# A nanobody against a Streptomyces response regulator

The starting design is a 126-residue nanobody (VHH) directed at a response regulator transcription factor from Streptomyces. The target sequence may represent a single domain of that protein.

Target: MRELSAREREIAHLVGRGLTNKEIGKELFVSSKTVEQHLSHVYEKLALTNRRELRDHVQRGILTQGN

Starting design: QVQLQESGGGLVQAGGSLRLSCAASERTRSAAYMGWFRQGPGKEREFAAAIHRRIGLAYYADSVKGRFTISRDNDKNTVYLQMNSLKPDDTAVYYCAAMDLSDDSTKFTVSDVKYWGQGTQVTVSS

The predicted pose of the binder on its target:
């Protein structure tokens, strides 16, 4: 499994909470476009295809363990 | 002028627990993370734990994962480190830190730290 950056872990965590890209951007002081770019890298690093798969992984606790 | 103030250090037997606190001044609010570094005898200062101050996501060094828990109280601008199952190797001065990371960082290092606390001694005896 490729290592996620801190920002990528934060975005994944907020997706697991059900936040939209706009809401995530507000929490992290970045644009929704920037959130979308980070999500693209998250999907690639975790071999996921979409937001639903990411939410499932986070809610099962797979991603919330820190390093 | 002290921007970060640690408390809760002390002497404890192996297997025991301690809870550290760090109160932060308003000046530190610009830093997105708070956390703890530690420096054991003859060792370099190393990362132990951090928490994102807005969203509450926690990060741990492998050496403390599962034994230490970081938490926050935003109303008091304070973070806590609950240290369980302490080992002699956990003996160190524990420094509170307020820090930022670049978007592509995967690790917390001393160079990320904007504000340091004074340090509090934790000694774990056998």
């Amino acid at each position: 499994m490729r290592e996620l950056s801190a920002r990528e872990r934060e975005i994944a965590h907020l997706v697991g909470r059900g936040l939209t890209n706009k809401e995530i951007g507000k929490e992290l002081f970045v644009s929704s476009k920037t959130v979308e770019q980070h999500l693209s890298h998250v999907y690639e690093k975790l071999a996921l295809t979409n937001r639903r798969e990411l939410r499932d992984h986070v809610q099962r606790g797979i991603l919330t363990q820190g390093n | 002028q002290v921007q970060l103030q640690e408390s809760g250090g002390g002497l404890v037997q192996a297997g025991g627990s301690l809870r550290l606190s760090c109160a932060a001044s308003e000046r530190t609010r610009s830093a997105a993370y708070m956390g703890w570094f530690r420096q054991g005898p003859g060792k370099e200062r190393e990362f132990a734990a951090a928490i994102h101050r807005r969203i509450g996501l926690a990060y741990y060094a492998d050496s403390v994962k599962g034994r230490f828990t970081i938490s926050r109280d935003n109303d008091k601008n304070t973070v806590y480190l609950q240290m369980n199952s302490l080992k002699p190797d956990d003996t160190a001065v524990y420094y509170c830190a307020a820090m930022d990371l670049s978007d592509d960082s995967t690790k917390f290092t001393v160079s990320d730290v904007k504000y340091w606390g004074q340090g509090t001694q934790v000694t774990v005896s056998s």

Residues are numbered sequentially along each chain, without an antibody numbering scheme. All structures and effects on binding described here are computed, not measured.

The nanobody sits on a largely helical surface. From CDR1, Y33 hydrogen-bonds to target E10. From CDR2, H52, I55 and L57 lie against the same glutamate, Y59 bonds to it and to the backbone of target A6, and R54 pairs with target E27. From CDR3, D103, S105 and T106 meet the target's S5–R7 stretch. Each step below alters the running best, initially this design, and is compared with it.

## Step 1: T106I

T106I replaces a CDR3 threonine that rests against target S5. The variant comes out behind in the prediction and is set aside.

I106 lies against target E3 instead, and its backbone bonds to target R9, while binder Y59 loses its hydrogen bond to the target's A6 backbone. The larger, nonpolar side chain may shift the loop enough to disturb this neighbouring contact.

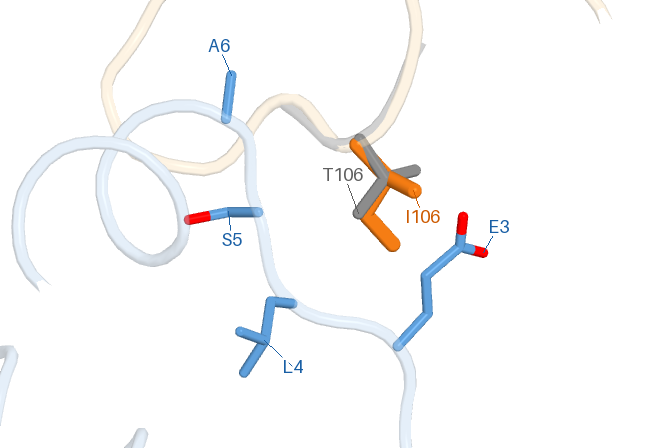
T106I beside target E3, L4, S5 and A6, with the old side chain in gray, the new one in orange and target residues in blue. Throughout, dashed lines are the polar contacts of just the one model drawn; the text counts only contacts that most of the models share.

## Step 2: S105A

Binder S105, in CDR3, makes a backbone-to-backbone hydrogen bond with target A6, and S105A removes its hydroxyl. The modelled interaction gets stronger, making this the running best.

A105 keeps the same bond, which needs no side-chain atoms. The contacts do not explain the gain, though a smaller side chain may let the loop settle more easily.

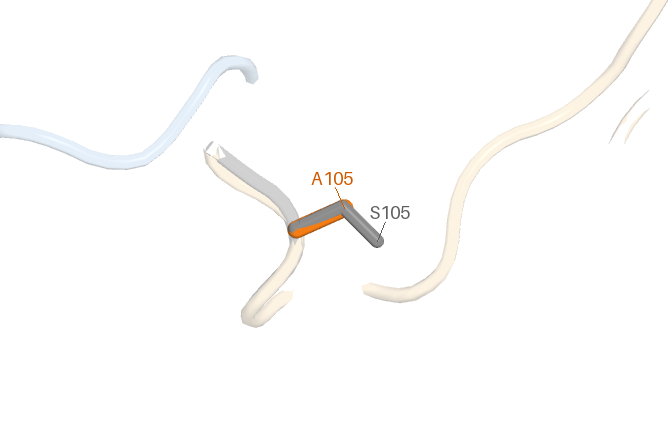
The S105A substitution, with no target residue near enough to be drawn.

## Step 3: S30G

S30G removes the side chain of a CDR1 serine that has no lasting contact with the target. The prediction is essentially unchanged, and serine stays.

G30 makes no steady contact either. Glycine allows a loop more freedom, but that appears to matter little here.

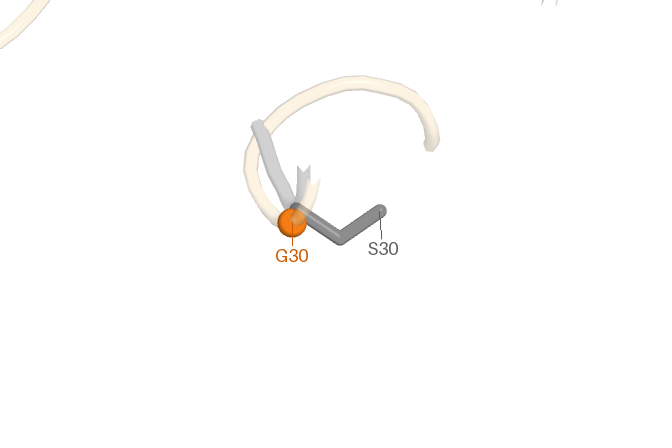
The S30G substitution, with no target residue in drawing range.

## Step 4: Y33N and L101F

Two binder residues change together: Y33, which lies against target E10 and hydrogen-bonds to it, and L101 in CDR3, which only grazes target A6. The pair comes out far behind in the prediction and is dropped.

N33 has no steady hold on the target. F101 presses against target A6, apparently at the expense of binder Y59, which loses its contacts with A6 and its bond to target E10. Binder I55 and D103 gain packing on target H13 and R7, respectively. The loss of both tyrosine bonds to E10 is a plausible cause, but this step cannot apportion it between the substitutions.

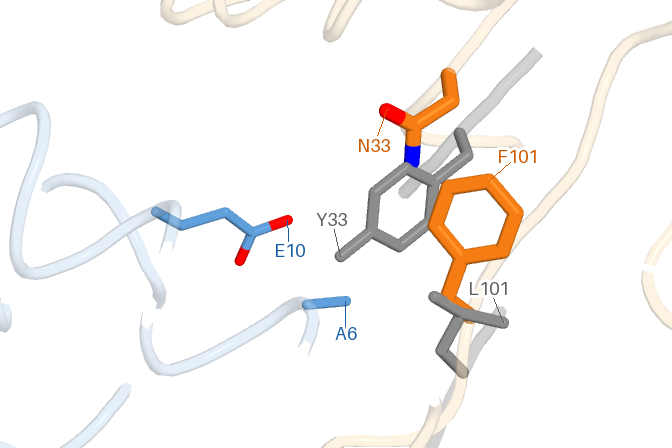
Y33N and L101F with target A6 and E10.

## Step 5: Y33F

Y33F keeps the ring that lies against target E10 and removes the hydroxyl that bonds to it. The modelled interaction becomes much weaker, so tyrosine is retained.

F33 is left only brushing the glutamate. Since the two side chains differ by a single oxygen, the hydroxyl is probably what matters. A carboxylate enclosed in an interface needs hydrogen-bond donors to replace the water it gives up.

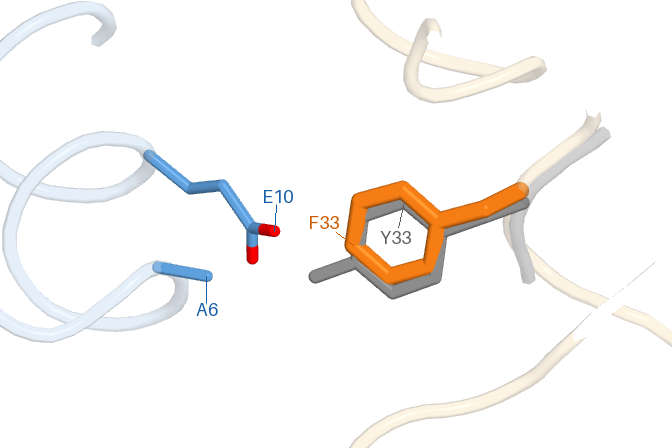
Y33F with target A6 and E10.

## Step 6: R54W

R54W changes the CDR2 arginine that forms a salt bridge with target E27, bonds to its backbone and lies against both E27 and F29. In the prediction this variant falls far behind, and it is discarded.

No reliable binding position emerges, so new contacts cannot be read. Tryptophan offers a broad surface, but it lacks the positive charge and flexible reach that likely suit arginine to E27.

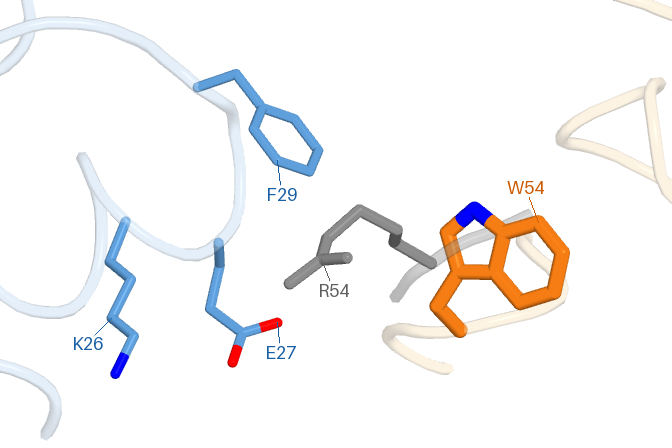
R54W near target K26, E27 and F29.

## Step 7: V110T

V110T exchanges a methyl for a hydroxyl at a CDR3 position with no steady target contact. The modelled interaction stays about level, and the running best keeps valine.

T110 also stays clear of the target. Its similar shape presumably leaves the loop much as it was.

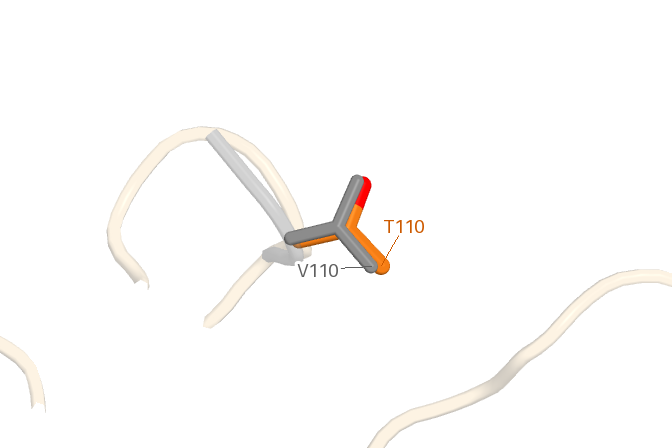
The V110T substitution, with no target residue close enough to appear.

## Step 8: L57Y and T109K

Binder L57 lies across target R9, E10 and H13, whereas T109 in CDR3 has no regular partner on the target. With both replaced, the design comes out ahead in the prediction, and both substitutions are carried forward.

Y57 covers the same target residues, K109 makes no steady contact, and binder Y59 gains packing against target E10. A flat ring with a polar tip may suit this charged helix face better than leucine does. However, neither substitution is tested alone, so neither can take the credit.

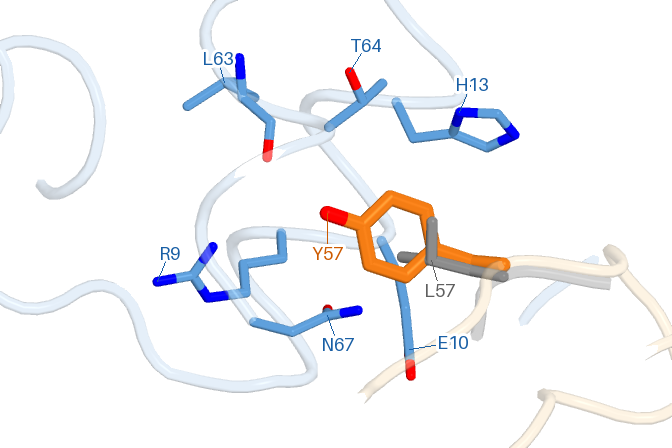
L57Y with target R9, E10, H13, L63, T64 and N67.

## Step 9: A105F

A105F places a large ring on the binder residue whose backbone bonds to that of target A6. The modelled interaction weakens sharply, and alanine remains.

The variant has no dependable placement on the target. A backbone hydrogen bond requires the chains to approach closely, and phenylalanine is probably too bulky for the loop to hold that arrangement.

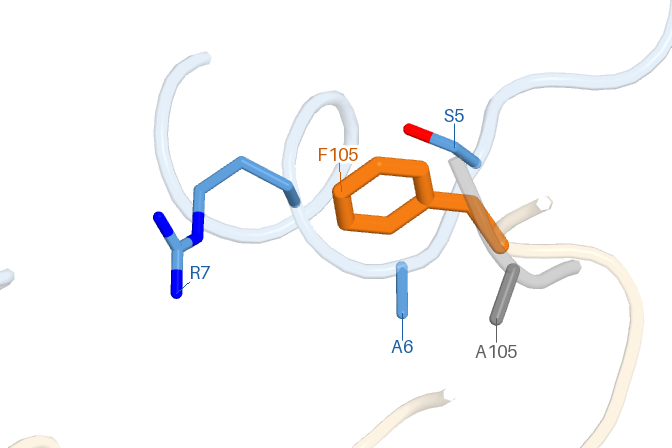
A105F laid onto the earlier design's pose, with target S5, A6 and R7.

## Step 10: Y59N

Binder Y59 lies against target A6, R9 and E10, hydrogen-bonding to the A6 backbone and to E10. Y59N shortens it to a small amide. The result is far behind the running best in the prediction and is not kept.

N59 only skims target R9, G66 and N67. Binder Y33 and Y57 lose their packing on target E10, as does R54 on target E27, while I55 gains contacts with target H13 and R17. Asparagine can form hydrogen bonds, but it seems too short to replace tyrosine's, and the whole interface appears to slip.

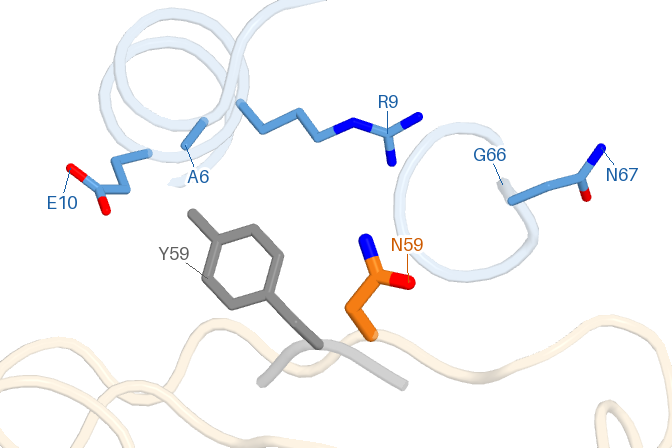
Y59N with target A6, R9, E10, G66 and N67.

## Step 11: L101F

L101F now appears alone, enlarging the binder leucine that lightly touches target A6. The modelled interaction gets far weaker, so leucine is kept.

No trustworthy pose is found. This substitution is therefore damaging without Y33N, at least in the present running best. A light contact need not mean spare room: the ring may crowd the space near target A6 that binder Y59 also uses.

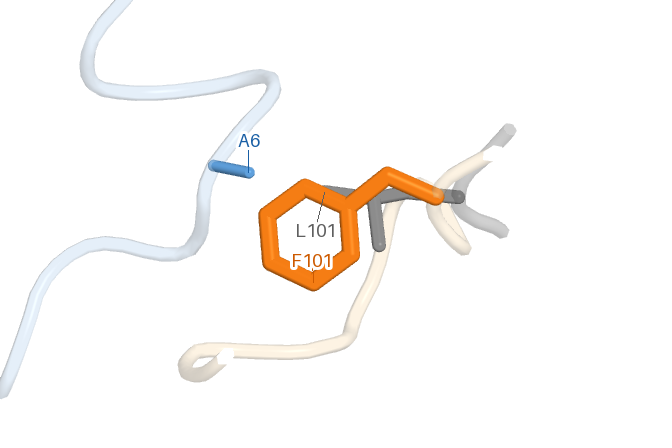
L101F beside target A6.

## Step 12: Y33L and D103L

Leucine replaces both binder Y33, the hydrogen-bond partner of target E10, and binder D103. The aspartate forms a salt bridge with target R7, lies against H38 and bonds through its backbone to S5. This combination comes out far behind in the prediction and is abandoned.

The complex cannot be modelled with confidence. Each substitution puts hydrocarbon where a target charge had a polar partner, so either could be costly. The earlier Y33F result suggests that position 33 could account for the loss, leaving the effect of D103L unresolved.

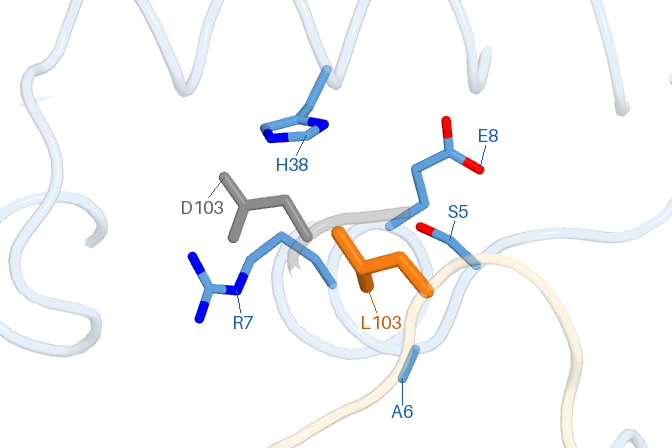
D103L laid onto the earlier design's pose, with target S5, A6, R7, E8 and H38.

## Step 13: Y33L and Y57E

Y33L again replaces a binder tyrosine bonded to target E10, this time alongside Y57E, which changes the ring covering target R9, E10 and H13. A much weaker modelled interaction results, and both tyrosines stay.

The binding position is again uncertain. Glutamate at 57 could pair with target R9, but it might also repel E10 just as that residue loses a hydrogen-bond donor. The two effects cannot be separated here.

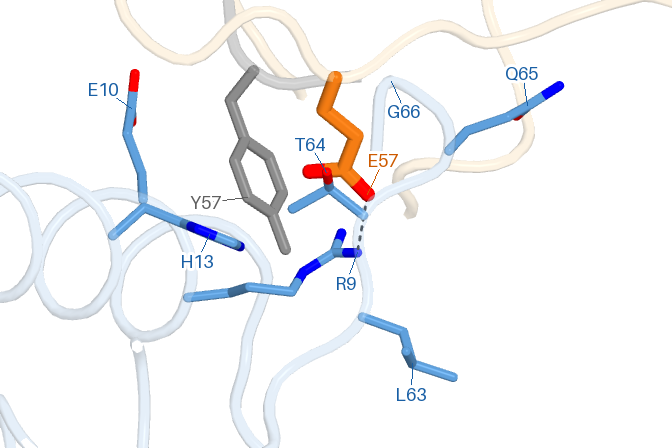
Y57E with target R9, E10, H13, L63, T64, Q65 and G66.

## Step 14: A32E

A32E puts a longer, acidic side chain on a CDR1 alanine that makes no steady target contact. The variant comes out ahead in the prediction and becomes the running best.

E32 forms a salt bridge with target R7, which already pairs with binder D103. It also lies near the like charge of target E10, but the added attraction evidently outweighs any repulsion. Arginine's broad guanidinium group can engage more than one carboxylate, which may explain why another acid fits.

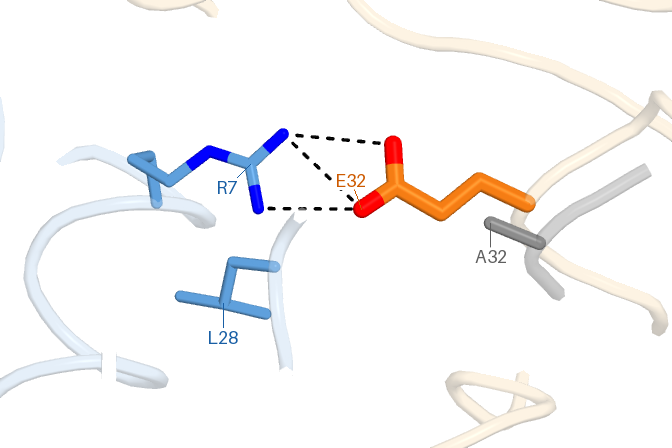
A32E with target R7 and L28.

## Step 15: A105T

A105T adds a hydroxyl and a methyl to the binder alanine that is backbone-bonded to target A6. The modelled interaction gets weaker, and the substitution is left out.

T105 preserves the bond, so the contacts offer no direct explanation. Alanine has now fared better than serine, threonine and phenylalanine, which suggests that the loop prefers a very small side chain here.

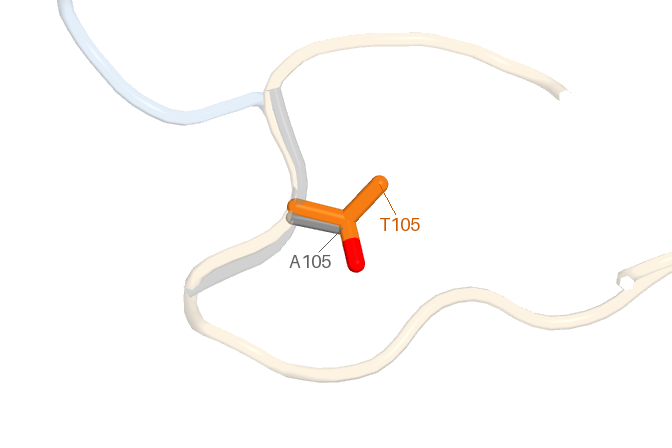
The A105T substitution, with no target residue near enough to be shown.

## Step 16: Y59R

Y59R puts a long cation in place of the binder tyrosine that lies against, and bonds to, target A6 and E10. It comes out behind in the prediction, so Y59 is retained.

R59 does not pair with E10. It lies against the like-charged target R9 and bonds to the backbone of target G66 and N67. Binder I55 gains contacts with target H13 and R17, much as with Y59N, while the bridge from binder E32 to target R7 is lost, along with the packing of binder H52 and I55 on target L28. Both replacements thus suggest that tyrosine holds the nanobody in register. Arginine's alternative bonds may explain why it costs less than asparagine.

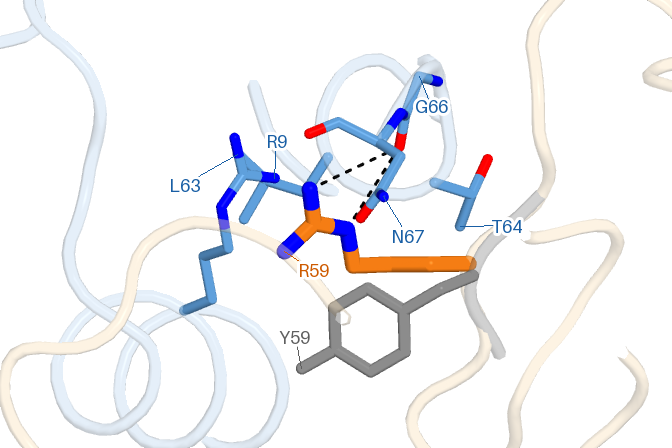
Y59R with target R9, L63, T64, G66 and N67, the old binder being laid onto the new pose.

## The resulting design

The best design overall carries A32E, L57Y, S105A and T109K. It comes out far ahead of the start in the prediction, and its interface is modelled with confidence.

Final design: QVQLQESGGGLVQAGGSLRLSCAASERTRSAEYMGWFRQGPGKEREFAAAIHRRIGYAYYADSVKGRFTISRDNDKNTVYLQMNSLKPDDTAVYYCAAMDLSDDATKFKVSDVKYWGQGTQVTVSS

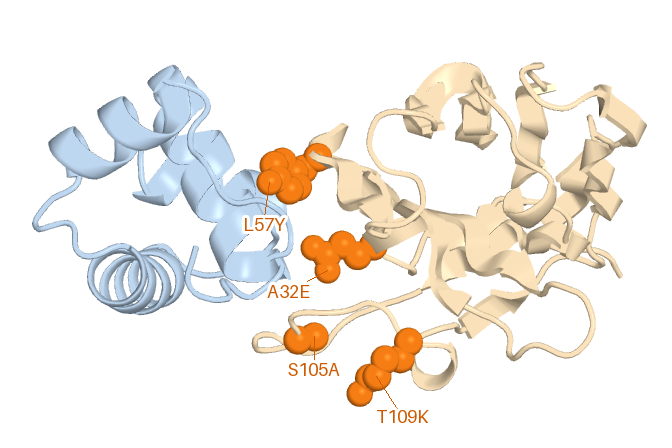
The whole final complex, with the target in pale blue, the binder in pale orange and the side chains that differ from the start as orange spheres.

## What this target wants from a binder

The predictions favor an interface built around target E10, with binder tyrosines at 33 and 59 supplying hydrogen bonds and H52, I55 and Y57 packing around it. On either side they favor complementary charges: binder R54 for target E27, and binder E32 and D103 for target R7. The evidence for Y57 and D103 is less direct, because those positions change only in paired substitutions.

Near target S5 and A6, the predictions favor modest size in CDR3: alanine at 105, leucine over phenylalanine at 101, and threonine over isoleucine at 106. The substitutions tried at binder positions 30 and 110, away from the target, make little difference. The changes to avoid, on this computed evidence, are those that remove a tyrosine hydroxyl from target E10, take the positive partner from target E27, or add bulk beside target A6.